# Mutating a minibinder against a YgiT-type zinc finger protein

The target was a bacterial YgiT-type zinc finger domain-containing protein, possibly just one domain of it.

Target sequence: MNCHVCGSKMDETITDLPFKVRDTSIVIVKDMPVLQCQSCREYLLKDSIMQRLENILKAADRSVELEIVKFAA

Starting minibinder, 82 residues: QLPDVRTFEFEDYDNNESVVFKLIRENGLARIIIEIIDDDGQIIELSGGAAVELKYDKDTNTLTITIYDGDEVYEFKYKLRQ

The two are predicted to dock like this:
């Protein structure tokens, strides 16, 4: 898949990324599969990955300030 | 059509610098951009090969976010409230 911004090749990689649910709760998603453009540095998420991320964020426990979730749990 | 942007900002507890993760959904694509806001409020765009490292220290309740961008290393210590 080529980058939609610059046309360069996208590489598959795994990264940890932090997200916030509401202003007070942080969800760290570990081992998240992304595509990254080597030229423009953007991470691209396939539709299935984005859908699973949304479900992870919806399911986050709002009673804790920090939750760490493995993407492939 | 206007893009759907969700922004997740993490401010260093000792200074006014922040790292920002933007989740952008536009034209059926989902992407994440990483930006740094310096203490003057200026946006520093990261260049090539940026990598993210996260470390949580439960004793200090601090999330350390480290960004590797080429030869540059940026570190942000975000203190959780409780």
């Amino acid at each position: 898949m080529n980058c939609h911004v610059c046309g360069s090749k996208m590489d598959e990689t795994i990264t940890d990324l932090p997200f916030k649910v509401r202003d007070t709760s942080i969800v760290i998603v570990k081992d998240m599969p992304v595509l990254q453009c080597q030229s423009c540095r953007e991470y691209l998420l396939k539709d299935s990955i984005m859908q699973r991320l949304e479900n992870i964020l919806k399911a986050a426990d709002r009673s804790v300030e920090l939750e760490i979730v493995k993407f492939a749990a | 059509q206007l893009p759907d942007v969700r922004t997740f900002e993490f401010e260093d507890y000792d200074n006014n610098e922040s790292v920002v993760f933007k989740l952008i959904r536009e034209n059926g694509l989902a992407r994440i951009i990483i930006e740094i806001i310096d203490d003057d409020g200026q946006i520093i765009e990261l260049s090539g090969g940026a990598a993210v490292e996260l470390k949580y220290d439960k004793d200090t309740n601090t999330l350390t976010i480290t960004i590797y961008d080429g030869d540059e290393v940026y570190e942000f210590k975000y203190k959780l409230r409780q």

The target's site combined hydrophobic strand residues (L17, P18, F19, I26, Y43) with helical M50 and the charged K20, E42 and E54. The binder met it mainly through strands, pairing its third strand with the backbone of target Y43 and L45.

All structures and binding effects here were computed rather than measured. Each mutant was built from and compared with the reference, the best design so far, and only improvements were carried forward.

## 1. Positions 46 and 47

This mutant changed L to R at position 46 and S to Y at position 47, both in a loop. The leucine's backbone had hydrogen-bonded to target R41, which the serine only grazed. The pair was likely a setback. Neither new residue held a steady contact, and binder I32 left target F19, suggesting that the disturbance spread beyond the loop.

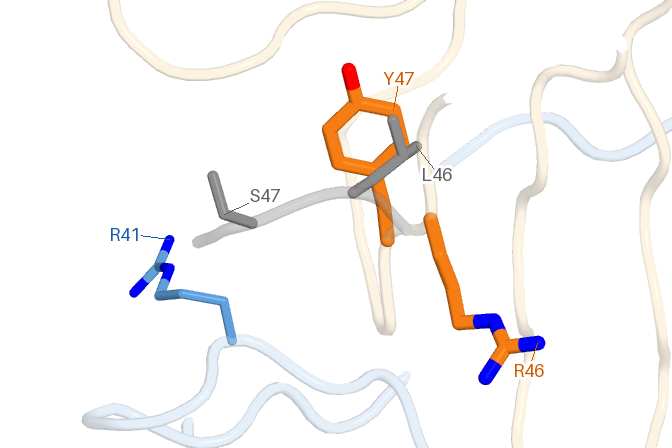
L to R at position 46 and S to Y at position 47 near target R41, with old side chains gray, new ones orange and target residues blue. The close-ups each come from a single predicted structure, whose polar contacts are dashed; a bond that most other predictions lack is treated as absent in the text.

## 2. Positions 46 and 80

L to M at position 46 came with L to V at position 80, a loop residue resting on target I26, E65 and L66. Together they likely left complex formation unaffected. The bond to target R41 disappeared, so it seemed dispensable, while valine kept the leucine's partners.

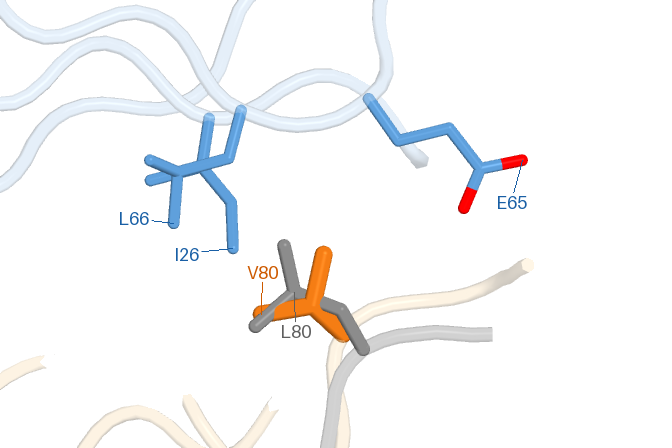
L to V at position 80, with target I26, E65 and L66.

## 3. Positions 6 and 78

R to Y at position 6 replaced a first-strand salt bridge partner of target E54, and Y to F at position 78 altered a sixth-strand contact with target I26. The binder was predicted to be about equally potent. The new tyrosine hydrogen-bonded to the backbone of target K20, and phenylalanine lay against K20 and I26, perhaps offsetting the lost bridge.

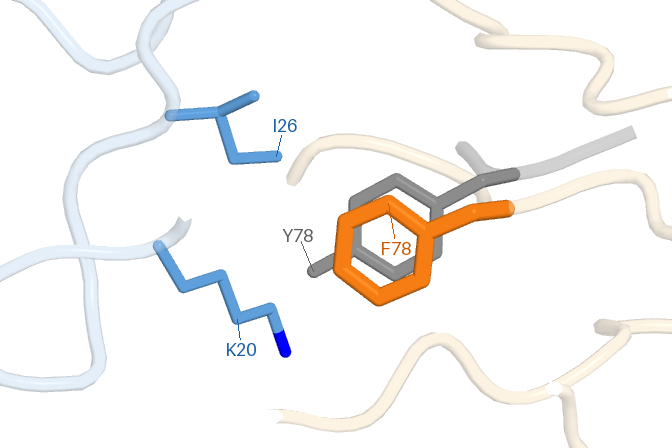
Y to F at position 78, with target K20 and I26.

## 4. Positions 50 and 56

The fourth strand received A to P at position 50 and Y to V at position 56. Alanine's backbone had bonded to target Q36 and Y43, and tyrosine had touched target L66. Under these mutations, predicted binding was essentially unchanged. Proline, which lacks an amide hydrogen, kept only the Y43 bond, and valine still reached L66, which apparently sufficed.

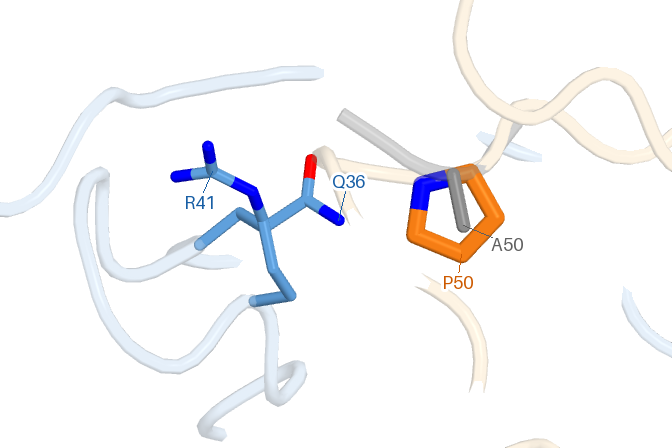
A to P at position 50, with target Q36 and R41.

## 5. Positions 29, 32 and 47

This mutant combined L to S at position 29, I to S at position 32 and S to E at position 47. In the third strand, leucine had covered target H4 and L44, and isoleucine target F19, Y43 and L45. Predicted binding fell sharply. Binder S29 moved to target K46, S32 retained only target Y43, and E47 still grazed target R41. Backbone pairing survived, so lost hydrophobic packing was a plausible cause.

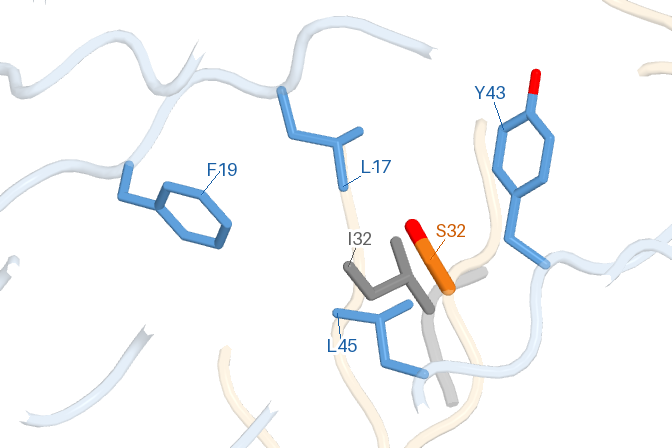
I to S at position 32, with target L17, F19, Y43 and L45.

## 6. Positions 47 and 81

S to E at position 47 returned alongside R to K at position 81, a loop residue whose backbone had bonded to target E65. This binder was likely looser than the reference. Glutamate formed no salt bridge with target R41, lysine had no lasting contact, and binder A50 lost its bond to target Y43. The missing hydrogen bonds may have been responsible.

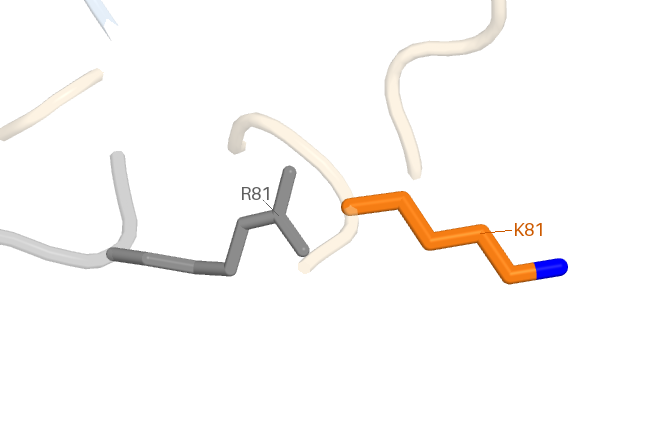
R to K at position 81, with the old binder laid onto the new pose.

## 7. Positions 25, 32 and 78

The mutations were R to Y at position 25, I to F at position 32 and Y to W at position 78. The second-strand arginine had leaned on target M50 and bridged to E54. The combination was likely a step backward. Binder F32 traded target L45 for L17 and W78 stayed on target I26, but Y25 found no partner. Binder R6 also left target E54, so lost charge pairing may have contributed.

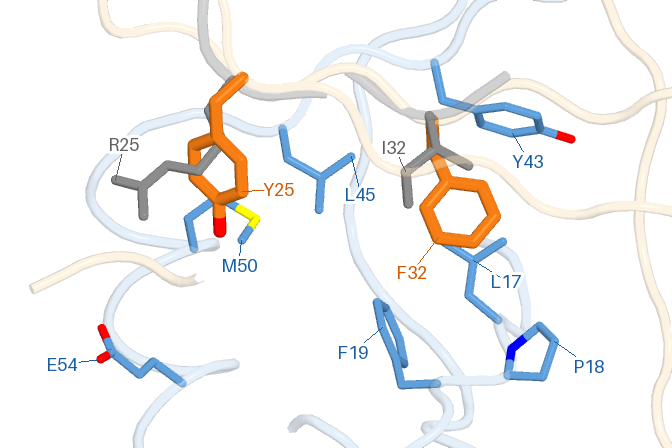
I to F at position 32 and R to Y at position 25, with target residues including F19, Y43, M50 and E54.

## 8. Positions 10 and 63

F to W at position 10 enlarged a first-strand ring lying on target P18, K20 and I26, while L to K at position 63 replaced a fifth-strand contact with target I28. The pair likely disfavored complex formation strongly. No reliable pose emerged, leaving crowding or a buried charge as conjectures.

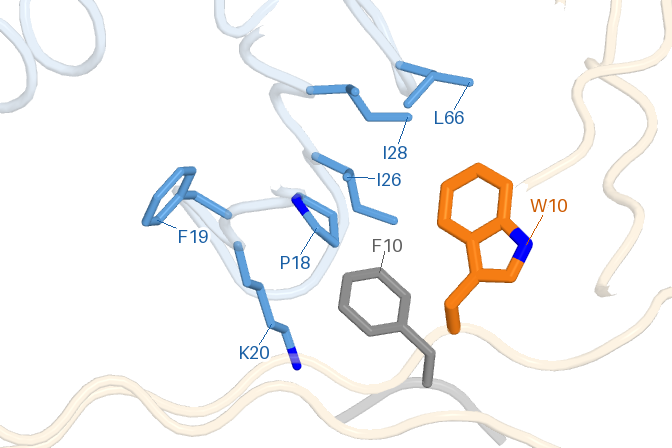
F to W at position 10, with target residues including P18, K20 and I26.

## 9. Positions 9 and 47

E to Y at position 9, whose first-strand backbone had bonded to target K20, accompanied S to D at position 47, near target R41. The binder was predicted to be less potent. Neither replacement engaged the target steadily, and binder R6 lost target E54, hinting that the first strand had shifted.

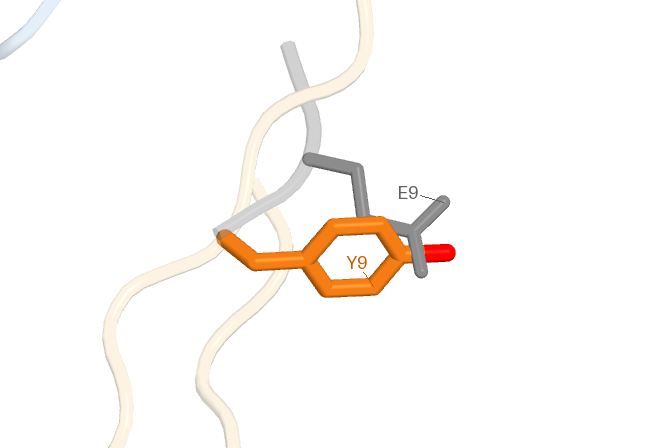
E to Y at position 9 of the binder.

## 10. Positions 10, 51 and 80

This mutant carried F to D at position 10, A to L at position 51 and L to R at position 80. Phenylalanine and leucine had shared target I26, while the fourth-strand alanine had brushed target Y43. Under these mutations, modelled binding was far worse. The binder could not be placed with confidence, possibly because charges had replaced hydrophobic contacts.

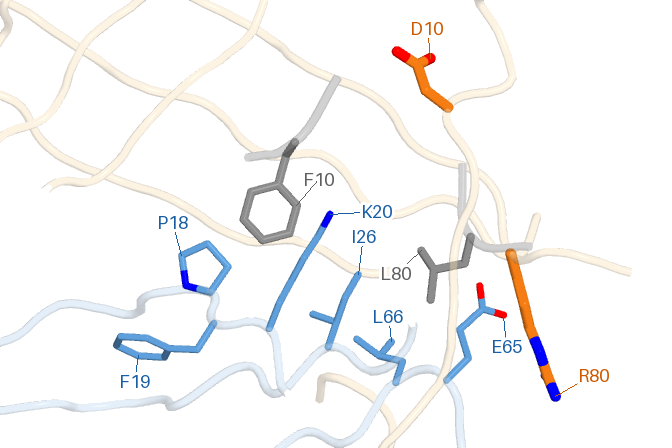
F to D at position 10 and L to R at position 80, laid onto the earlier pose near target P18, K20, I26 and L66.

## 11. Positions 29, 49 and 58

L to I at position 29 altered the contact with target H4 and L44. In the loops, G to K at position 49 replaced a residue skimming target Q36, Q38 and R41, and K to R at position 58 one without a steady partner. Predicted binding went up, and this became the reference. Binder K49 formed a salt bridge with target D11 and lay along Q36 and Q38. With I29 in only slight contact and R58 in none that lasted, lysine seemed the likeliest contributor, though it was never tested alone.

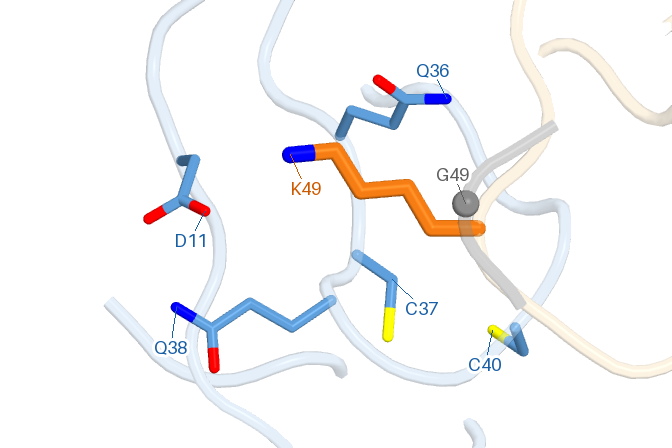
G to K at position 49, with target residues including D11, Q36 and Q38.

## 12. Positions 9 and 80

E to D at position 9 shortened the residue bonded to target K20, and L to N at position 80 made the contact with target I26, E65 and L66 polar. Binding was likely on par with the reference. Aspartate kept the backbone bond. Asparagine stayed on I26 and bonded to the E65 backbone, perhaps compensating as binder R81 let go.

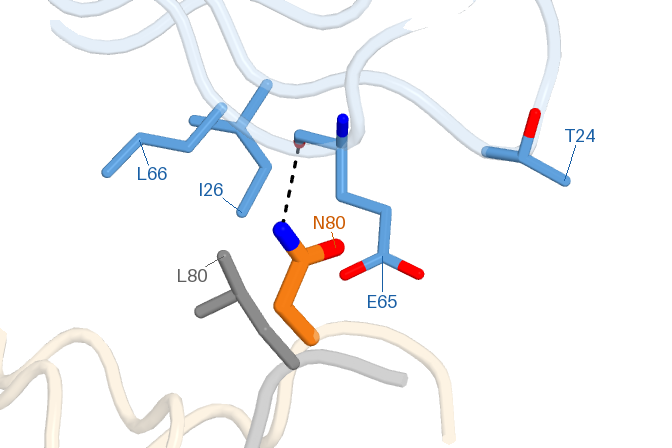
L to N at position 80, with target T24, I26, E65 and L66.

## 13. Positions 21, 25 and 56

F to E at position 21 replaced a second-strand ring on target L17 and P18. With it came R to I at position 25 and Y to I at position 56, where the partners had been target M50 and E54, and target L66, respectively. This was likely a major setback. No trustworthy pose was obtained, but a carboxylate facing a hydrophobic patch could have been costly, as could losing the salt bridge.

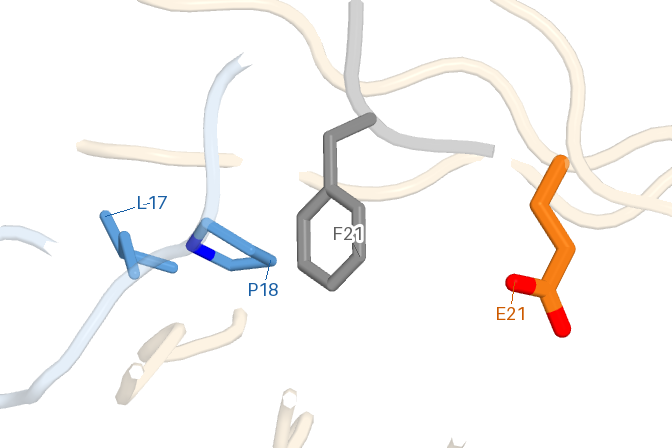
F to E at position 21, laid onto the earlier pose beside target L17 and P18.

## 14. Positions 31, 34 and 35

The third strand received R to D at position 31, I to V at position 34 and E to M at position 35. Arginine had bridged to target E42, isoleucine had touched target Y43, and glutamate had bridged to target R41. The mutations likely disfavored complex formation. Valine kept its contact, but both bridges vanished. Aspartate bonded to target H4 yet sat near the similarly negative E42, suggesting an electrostatic penalty.

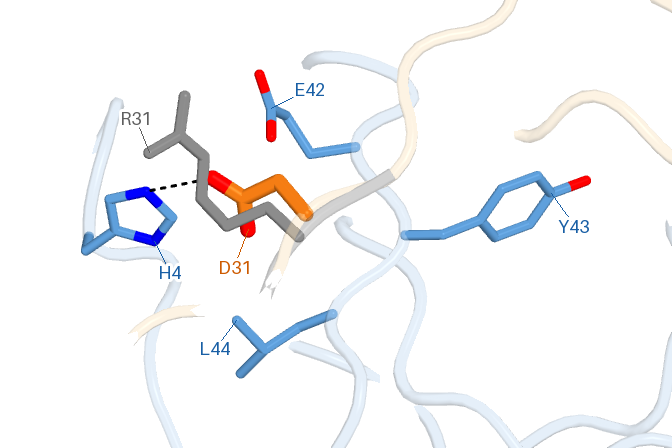
R to D at position 31, with target H4, E42, Y43 and L44.

## 15. Positions 30 and 50

A to S at position 30 changed a third-strand residue touching target L45 and M50, and A to V at position 50 one bonded to target Q36 and Y43. The binder was predicted to be more potent and became the reference. Both positions kept their backbone bonds, although serine no longer packed against L45. Binder I29, I32 and G48 gained target H4, L17 and R41, respectively, while K49 eased off target Q36 and Q38. A subtle reseating may have explained the gain.

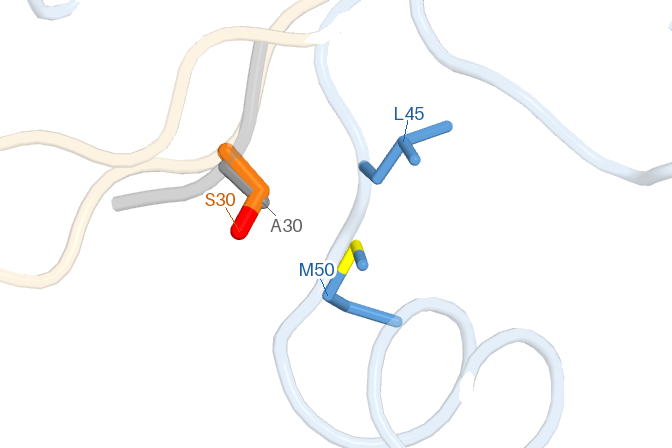
A to S at position 30, with target L45 and M50.

## 16. Positions 30 and 49

S to A at position 30 and K to G at position 49 restored starting residues. Serine had rested on target M50, while lysine by then only skimmed target T13, Q36 and R41. Under these mutations, predicted binding was worse. Alanine regained packing against target L45, but binder I32 lost target L17, and V52 lost its backbone bonds to target T15 and D16. Either mutation might therefore have acted indirectly.

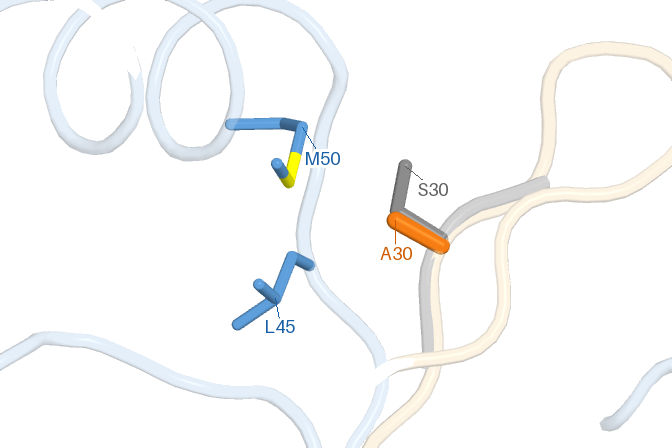
S to A at position 30, with target L45 and M50.

## The resulting design

Mutant 15 was the overall best, with a confidently modelled interface and better predicted binding than the start. It carried I29, S30, K49, V50 and R58.

Final sequence: QLPDVRTFEFEDYDNNESVVFKLIRENGISRIIIEIIDDDGQIIELSGKVAVELKYDRDTNTLTITIYDGDEVYEFKYKLRQ

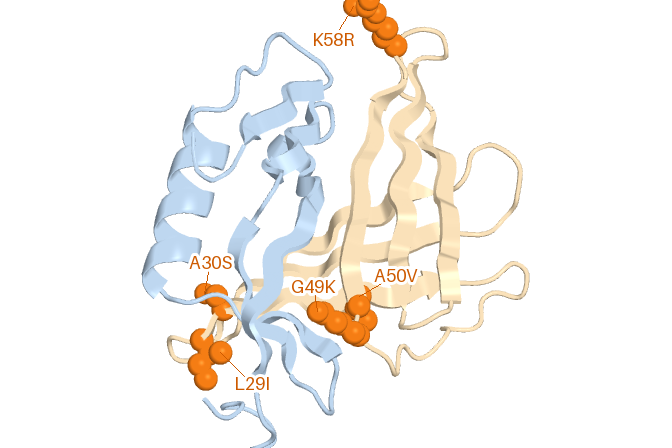
The final complex, with the target pale blue, the binder pale orange and side chains differing from the start as orange spheres.

## What this target wanted

Because mutations always came in groups, lessons about single positions remained inferences. The predictions favored a hydrophobic center, with binder F10, F21 and I32 covering the surface around target L17, P18 and F19, and backbone pairing from binder positions 30 and 32 to target L45 and Y43. Around it, they favored arginines at 25 and 31 facing target E54 and E42, and the combination of serine at 30, lysine at 49 and valine at 50.

Binder positions 6, 46, 56, 78 and 80 tolerated some substitutions. The predictions argued against charged, polar or bulkier replacements in the center, an acid beside target E42 and, more tentatively, replacing binder S47, since every mutant that did so fared worse.